User: The target is bacterial acetate kinase: MDRLTPLAPLHQPRSLAPIRTLAALRPDLPQVGCFDTAFHQTIDPIVSRFALPRKYDAQGIRRYGFHGLSYEYIAGRLKAMSPALAAKRTIVAHLGNGASLCAMRDGRSFDTTMGFSALDGLVMGTRCGAIDPGVLLYFVLERGIAGEALQHMLYEESGLLGISGISGDMRTLEASDSPHAREAVELFAFRAAREAAALANTLGGLECLVFTAGIGERSAPVRKAICERLDWLGVAIDEPANAAHAEIISRPNSKVEIRVVATDEESIIARHTRMQGNA

The starting design is a 94-residue minibinder: SSRTTVMFVGENDEGRVIVIVNVIIGEGDEALVIVEVKIRKNGDSDYDPMSRMFFVPLSDVETDEALERLMKKIADELNKKYGVNLKRIARRRN

Predicted starting complex, target first:
């Protein structure tokens, strides 16, 4: 039986701070109905299953995915731009301090890189992403690293920070002349591209690639490094457009349309607040 | 299966905190609780999620009263951990 233990391990939008609105709306207000489902609950069971004994899947130990507010926003933006764009087999790369990819079509999730937890998947600022579970067993069984110490190592000391020895901040690493900073950035881009290929397989191909969130919106070098590793899928980046952070950064002859789209999780939060009838 | 989602908002010295709690009732005799804590530091444009998962007995979530007690316990623990005053902004069952 699980218990409710202390949880492990934190300005205001321009007009309607959800905090100010929420203070007026008291927590005891009656519920008016079902609220939002997780964006990734549309993922086919075979995609979400872990290769563990069946009883753990029956208990709900499977892929859930994260960044759902961001992906919901991007899905809405693509649909508003055009139904044809929304119908494309799309990978959205939410590349921020936490990072994940989502395989998306017609505003629905088909696959994503985060798993049971937000630790899984891509290399992140301080989080390791996916690693060989045998490494974890080695740390526990042979090195005697305790549960909380291991959790701290994987969540706080790993990723870009752990590889570079300098920082978990991509901007800092891009400005550094350290070989370890270059290695960290290269691994980040490699892992993003590798997982993009896996998600393209789930989609049966790739027609659109969207970069969003802090790194995705702001780092032309990271976008270029990822796209170059995907050239075999027909991804062809327009370097002047990429450097200018244009909305479309693919070349005209690219088989995959490449876009930079700013995400706005606040607008999705505000929308869900209004749907509760408390606005 | 069924899913109940509750969303909270708060703020601390470092920035803004959103908490999304998903309570999932599947085939087992327990409910899975997924707590996502999203932090947007002052000066940043996006939230960074962290997560914790645990199971509770179905009795903890099968009535509105039990569910509200669970949500209060989660919010109280997170308020202490992050130095915030979380306010519920939404609840949905599906």
């Amino acid at each position: 039986m699980d218990r409710l233990t202390p949880l492990a391990p934190l300005h205001q939008p321009r007009s309607l701070a959800p905090i100010r609105t929420l203070a007026a709306l008291r927590p005891d207000l009656p519920q008016v109905g079902c609220f939002d489902t997780a964006f990734h609950q549309t993922i086919d069971p075979i995609v979400s299953r872990f290769a563990l004994p069946r009883k753990y899947d029956a208990q709900g130990i499977r892929r859930y995915g994260f960044h759902g507010l961001s992906y919901e926003y991007i899905a809405g933006r693509l649909k508003a731009m055009s139904p044809a764009l929304a119908a494309k087999r799309t990978i959205v790369a939410h590349l921020g301090n936490g990072a994940s990819l989502c395989a998306m079509r017609d505003g629905r999730s088909f696959d994503t890189t985060m798993g049971f937890s937000a630790l899984d998947g891509l290399v992140m600022g301080t989080r390791c992403g996916a690693i060989d579970p045998g490494v974890l067993l080695y740390f526990v069984l042979e090195r005697g690293i305790a549960g909380e110490a291991l959790q701290h190592m994987l969540y706080e000391e790993s990723g870009l920070l752990g590889i570079s020895g300098i920082s978990g901040d991509m901007r800092t690493l891009e400005a550094s002349d350290s070989p370890h900073a270059r290695e960290a950035v290269e691994l980040f881009a490699f892992r993003a591209a590798r997982e993009a290929a896996a998600l393209a397989n789930t989609l049966g191909g790739l027609e659109c690639l969207v970069f969003t969130a802090g790194i995705g919106e702001r780092s032309a070098p990271v976008r270029k490094a990822i796209c170059e590793r995907l050239d075999w899928l027909g991804v062809a980046i327009d370097e002047p457009a990429n450097a200018a952070h244009a909305e479309i950064i693919s070349r005209p002859n690219s088989k995959v349309e490449i876009r930079v789209v700013a995400t706005d999780e606040e607008s999705i939060i505000a929308r869900h607040t209004r749907m509760q009838g408390n606005a | 299966s069924s899913r109940t989602t509750v969303m909270f908002v708060g703020e601390n010295d470092e920035g803004r905190v959103i908490v999304i709690v998903n309570v999932i009732i599947g085939e087992g005799d327990e409910a899975l609780v997924i707590v996502e804590v999203k932090i947007r530091k002052n000066g940043d444009s996006d939230y960074d999620p962290m997560s914790r998962m645990f199971f509770v007995p179905l009795s903890d979530v099968e009535t509105d009263e039990a569910l509200e007690r669970l949500m209060k316990k989660i919010a109280d623990e997170l308020n202490k951990k992050y130095g915030v005053n979380l306010k519920r902004i939404a609840r949905r069952r599906n």

Where does it sit?

Reply: Its strands lie across target Phe35, Tyr64, Phe66 and Phe116, and reach the charged target residues Arg127, Glu265 and Glu266. All structures and outcomes here are computed, with nothing measured experimentally.

User: The start is our reference. What about mutating binder threonine 5 to serine and serine 51 to aspartate? Thr5 touches target Phe35; Ser51 touches target Phe66 and hydrogen-bonds to the Ala118 backbone.

Reply: The pair is predicted to be tolerated, leaving the reference unchanged. Those contacts persist, and Asp51 adds a hydrogen bond to target Tyr155 without evident benefit.

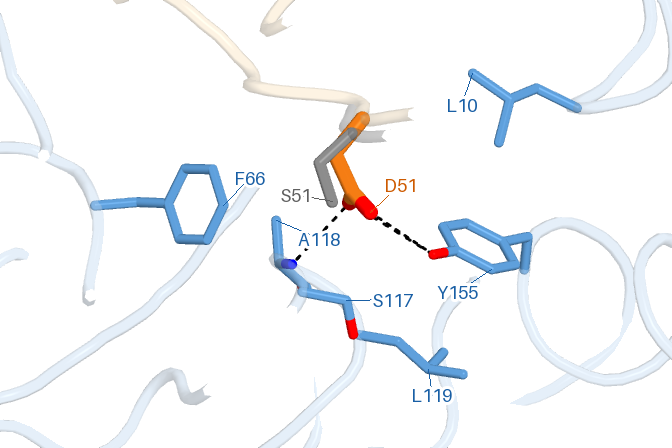
Serine 51 to aspartate near target Phe66, Ala118 and Tyr155, with the old side chain gray, the new orange and the target blue. Each close-up shows one of several predicted models, with close polar atoms joined by dashes; some don't hold up in repeat predictions, and the text doesn't count them.

User: And lysine 38 to arginine with phenylalanine 55 to lysine? Lys38 touches target Leu69 and forms a salt bridge with Glu265; Phe55 rests against target Gln59.

Reply: This is predicted to be very damaging. Arg38 keeps Leu69 but loses the bridge, while Lys55 hydrogen-bonds to Gln59. That bond may be a poor substitute for aromatic packing, though either mutation could be responsible.

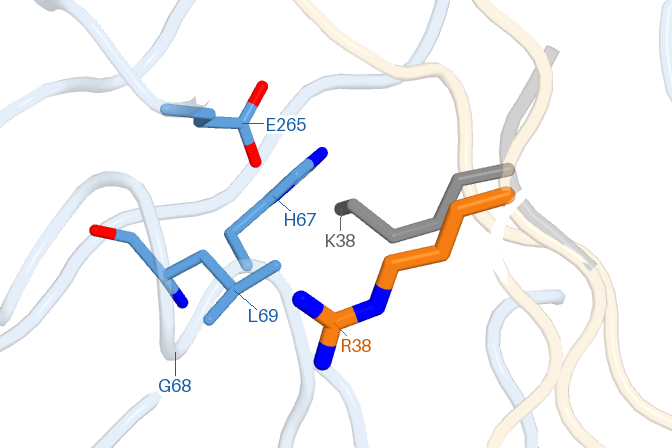
Lysine 38 to arginine beside target Leu69 and Glu265.

User: What about arginine 3 to histidine and arginine 52 to lysine? Arg3 hydrogen-bonds to target Gln41; Arg52 has no stable partner.

Reply: The predicted effect is neutral. His3 preserves the bond and Lys52 only grazes target Gln151, so little seems to change chemically.

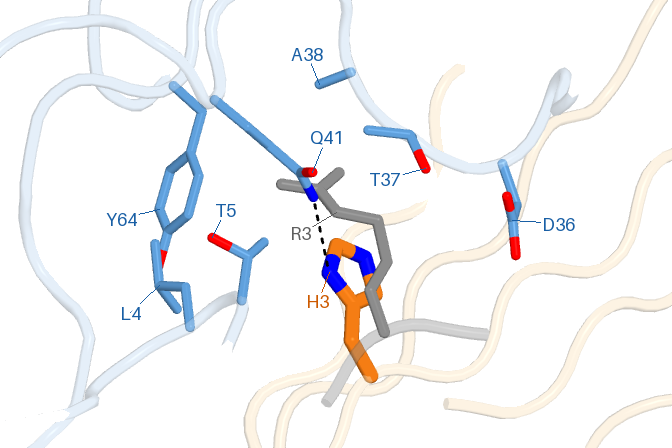
Arginine 3 to histidine near target Thr37 and Gln41.

User: Consider glutamate 27 to tryptophan and arginine 40 to lysine. Loop residue Glu27 brushes target Ala58; Arg40 forms a salt bridge with target Glu266.

Reply: Together they are predicted to be severely damaging. Trp27 settles against Ala58, but Lys40 hardly reaches Glu266. Keeping the charge may be insufficient without arginine's longer, forked side chain.

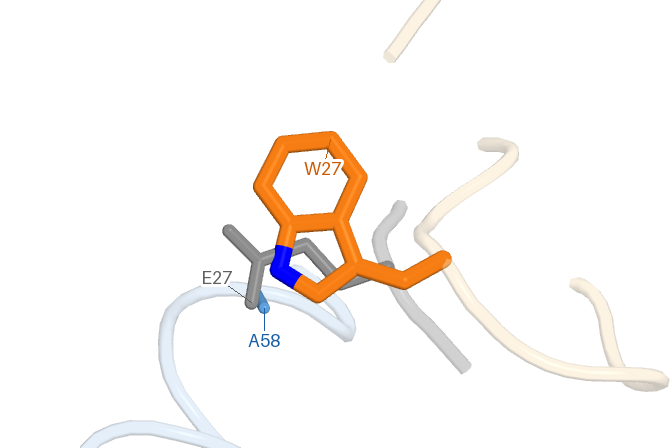
Glutamate 27 to tryptophan beside target Ala58.

User: How about threonine 5 to serine with methionine 53 to glutamine? Thr5 meets target Phe35, and Met53 lies against target Phe116 and Ser117.

Reply: This design is predicted to be advantageous and becomes the reference. Ser5 loses Phe35, while Gln53 retains both neighbors and hydrogen-bonds to the Phe116 backbone. Since Ser5 also appears in a neutral design, the likelier contributor is glutamine, which offers that target loop an amide at roughly methionine's length.

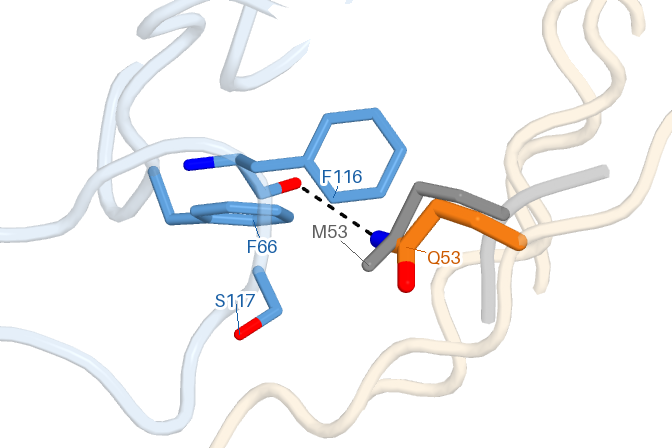
Methionine 53 to glutamine against target Phe116 and Ser117.

User: From there, glutamate 36 to alanine and aspartate 60 to glutamate? Glu36 touches target Phe66 and the like-charged Asp36; helical Asp60 has no lasting contact.

Reply: They are predicted to be tolerated, without displacing the reference. Ala36 still meets Phe66, and Glu60 stays unengaged. Relief from repulsion may offset the lost packing.

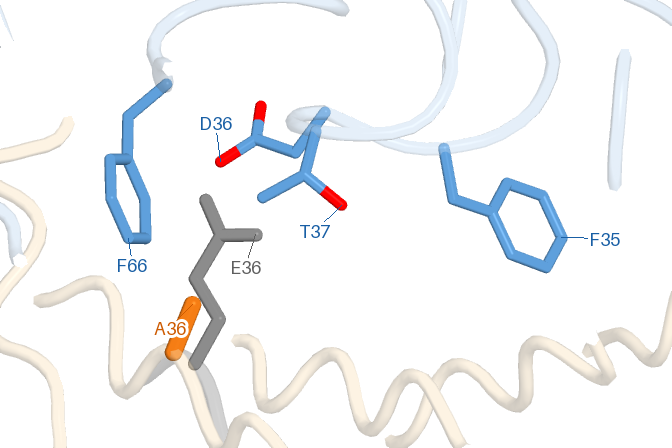
Glutamate 36 to alanine near target Asp36 and Phe66.

User: And lysine 38 to glutamate with tyrosine 47 to aspartate? Lys38 pairs with target Asp36 and Glu265; Tyr47 packs against and hydrogen-bonds to target Glu265 and Glu266.

Reply: The prediction is that this is damaging. Glu38 faces Glu265 with the same charge, and Asp47 gives up tyrosine's contacts, only skimming target residues such as His94. This acidic patch probably disfavors additional carboxylates.

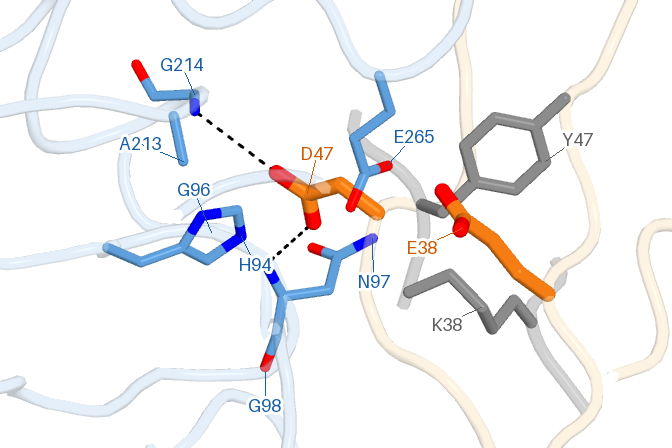
Tyrosine 47 to aspartate and lysine 38 to glutamate near target His94, Asn97 and Glu265.

User: What of lysine 38 to tyrosine and arginine 92 to tyrosine? Lys38 has those same salt bridges; Arg92 touches target Val32 and Gly33.

Reply: The combination is predicted to be advantageous, and both mutations join the reference. Tyr38 rests on target His67 and hydrogen-bonds to its backbone, so lysine's bridges appear replaceable. Tyr92 nestles among target Phe35, Thr37, His272 and Gln276, hydrogen-bonding to His272. A ring with a hydroxyl plausibly suits both partly polar surfaces, but their contributions cannot be separated.

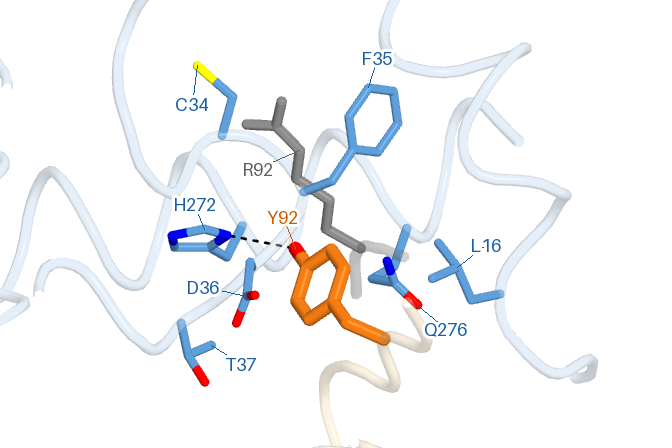
Arginine 92 to tyrosine among target Phe35, Thr37, His272 and Gln276.

User: Next, glycine 10 to methionine and lysine 87 to glutamine? Neither original residue consistently touches the target.

Reply: A strongly damaging effect is predicted. Met10 reaches target Leu10 and Pro13, and Gln87 grazes target Leu16. Elsewhere, binder Tyr47 and Pro49 lose contacts, but neutral designs can do that too, so the contacts leave the cause unclear.

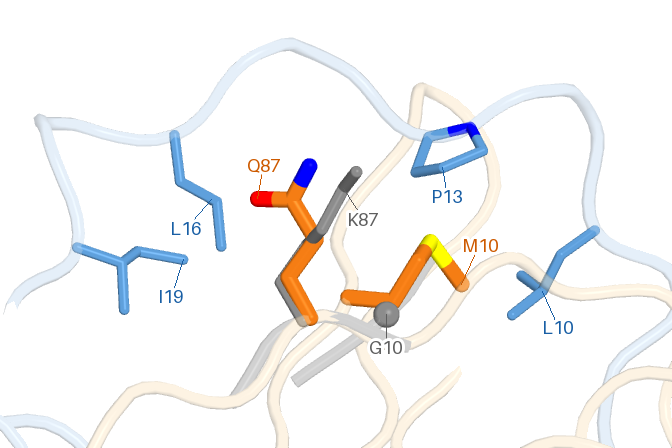
Glycine 10 to methionine and lysine 87 to glutamine near target Leu10, Pro13 and Leu16.

User: And serine 1 to glycine with proline 49 to leucine? Ser1 is free; Pro49 touches target Phe66, His67, Met114 and Ala118, and its backbone bonds to Arg127.

Reply: This is predicted to be tolerated, with no gain. Gly1 remains free, and Leu49 keeps Phe66, His67 and the backbone bond, which may be enough.

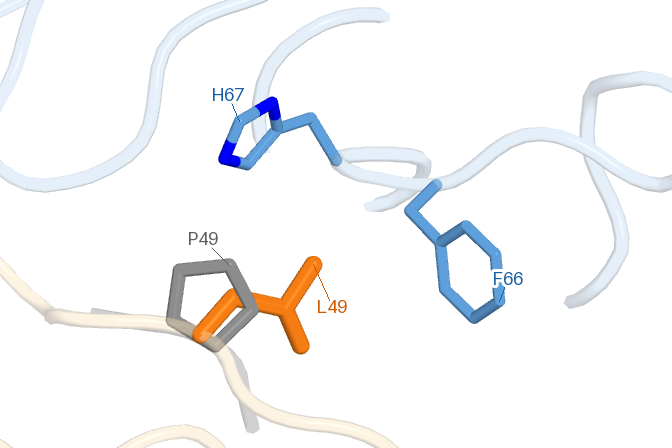
Proline 49 to leucine beside target Phe66 and His67.

User: What about arginine 88 to isoleucine and isoleucine 89 to valine? Arg88 lacks a steady partner; Ile89 skims the target helix around Thr273.

Reply: Essentially no change is predicted. Val89 sits against Thr273 and Ile88 brushes target Leu4, suggesting peripheral roles.

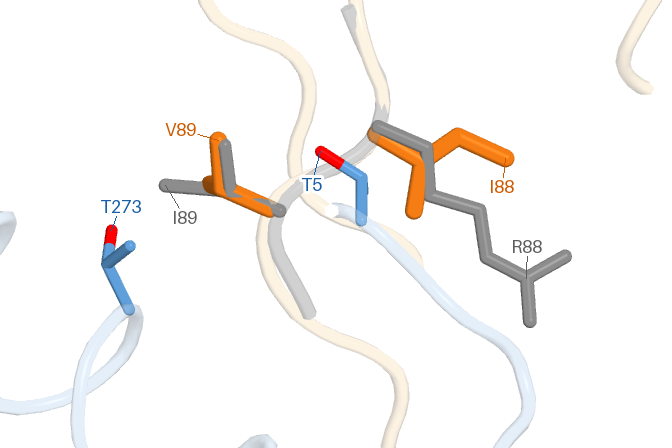
Isoleucine 89 to valine and arginine 88 to isoleucine near target Thr5 and Thr273.

User: Consider isoleucine 18 to phenylalanine and tyrosine 47 to arginine. Ile18 touches target Ile269; Tyr47 engages target Glu265 and Glu266.

Reply: These are predicted to be highly damaging. Phe18 keeps Ile269, but Arg47 leaves both glutamates despite its complementary charge, just brushing target His67. As with aspartate, losing tyrosine's fit is a likely cost, though neither design isolates it.

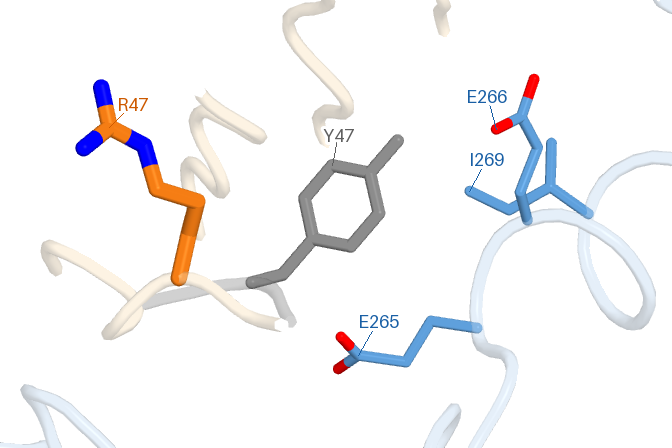
Tyrosine 47 to arginine near target Glu265, Glu266 and Ile269.

User: How about serine 45 to arginine and serine 51 to arginine? Ser45 grazes target Gly214; Ser51 meets target Phe66 and the Ala118 backbone.

Reply: The pair is predicted to be very damaging. Arg45 forms a salt bridge with target Glu217, and Arg51 trades the Ala118 bond for one to target Gly65. The binder sits differently, perhaps because position 51 accommodates serine or aspartate but nothing so long.

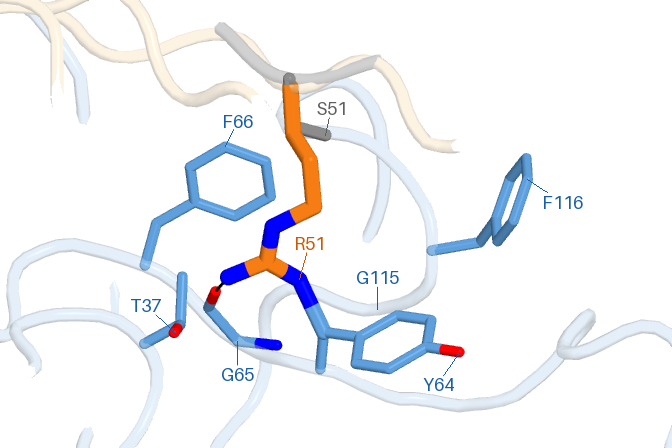
Serine 51 to arginine near target Tyr64, Gly65 and Phe66.

User: And aspartate 46 to asparagine with glutamine 53 to tyrosine? Asp46 touches target Ala213 and bonds to the Gly214 backbone; Gln53 bonds to the target's Phe116 backbone.

Reply: Predictions make this severely damaging. Both keep those contacts, with Asn46 adding a bond to target Glu265 and Tyr53 one to target Ser117. However, binder Leu32, Ser51 and Phe55 each lose a contact, so the larger ring may unsettle its neighbors.

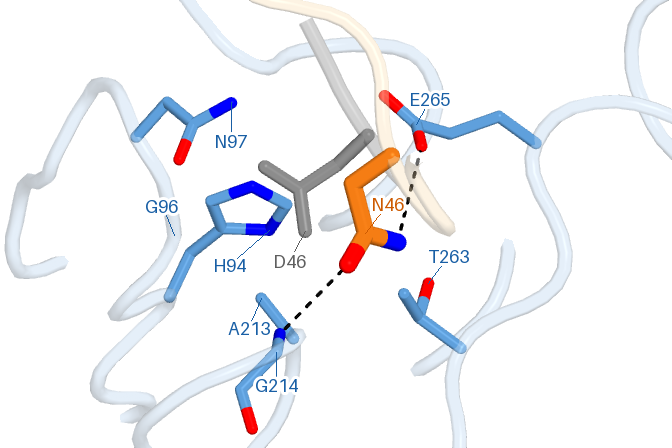
Aspartate 46 to asparagine near target His94, Ala213, Gly214 and Glu265.

User: What of leucine 32 to tyrosine and phenylalanine 55 to threonine? Leu32 touches target Gly60, Tyr64 and Phe116; Phe55 covers target Gln59 and Ile61.

Reply: A very damaging result is predicted. Tyr32 retains only Phe116, and Thr55 loses touch with the target. Lost hydrophobic packing is the probable cause, consistent with the Lys55 design.

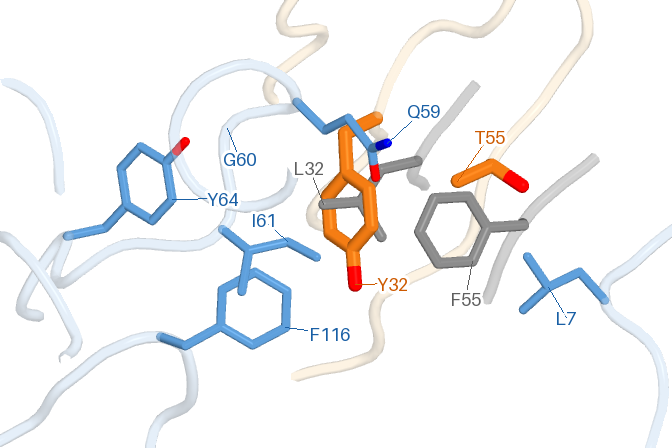
Leucine 32 to tyrosine and phenylalanine 55 to threonine near target Gln59, Ile61, Tyr64 and Phe116.

User: And serine 5 to threonine with arginine 40 to tyrosine? Ser5 brushes target Thr37; Arg40 pairs with target Glu266.

Reply: This is predicted to be damaging. Thr5 behaves much like serine, while Tyr40 finds no stable partner. As with Lys40, the missing salt bridge is the likely explanation.

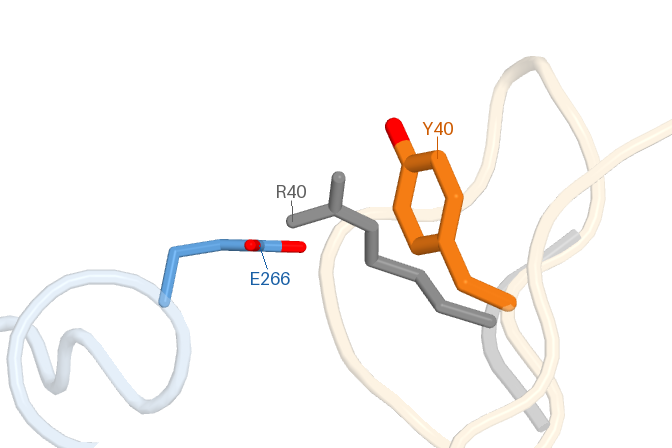
Arginine 40 to tyrosine near target Glu266.

User: Which design is best overall?

Reply: The reference carrying threonine 5 to serine, lysine 38 to tyrosine, methionine 53 to glutamine and arginine 92 to tyrosine. Together these are predicted to be strongly advantageous over the start, with a confidently modelled interface.

Its sequence is: SSRTSVMFVGENDEGRVIVIVNVIIGEGDEALVIVEVYIRKNGDSDYDPMSRQFFVPLSDVETDEALERLMKKIADELNKKYGVNLKRIARYRN

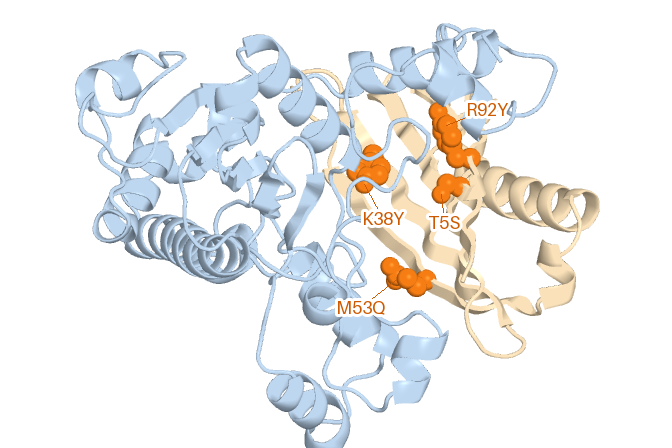
The final complex, with the target pale blue, the binder pale orange and side chains differing from the start as orange spheres.

User: What does this target want from a binder?

Reply: The predictions favor binder Arg40 and Tyr47 against the target's Glu265 and Glu266 patch, and hydrophobic Leu32 and Phe55 over the target stretch from Gln59 to Tyr64. They also favor side chains that both pack and hydrogen-bond: Tyr38 at target His67, Gln53 at target Phe116 and Tyr92 at target His272. Binder position 51 seems to need a small polar residue for the target's Ala118 backbone.

They disfavor acids at binder positions 38 and 47 together, arginine at 47 or 51, and added bulk at 10 or 53. Because the mutations come in pairs, these preferences remain inferences, but several designs gain contacts and still fare worse, so any new contact needs weighing against what it displaces.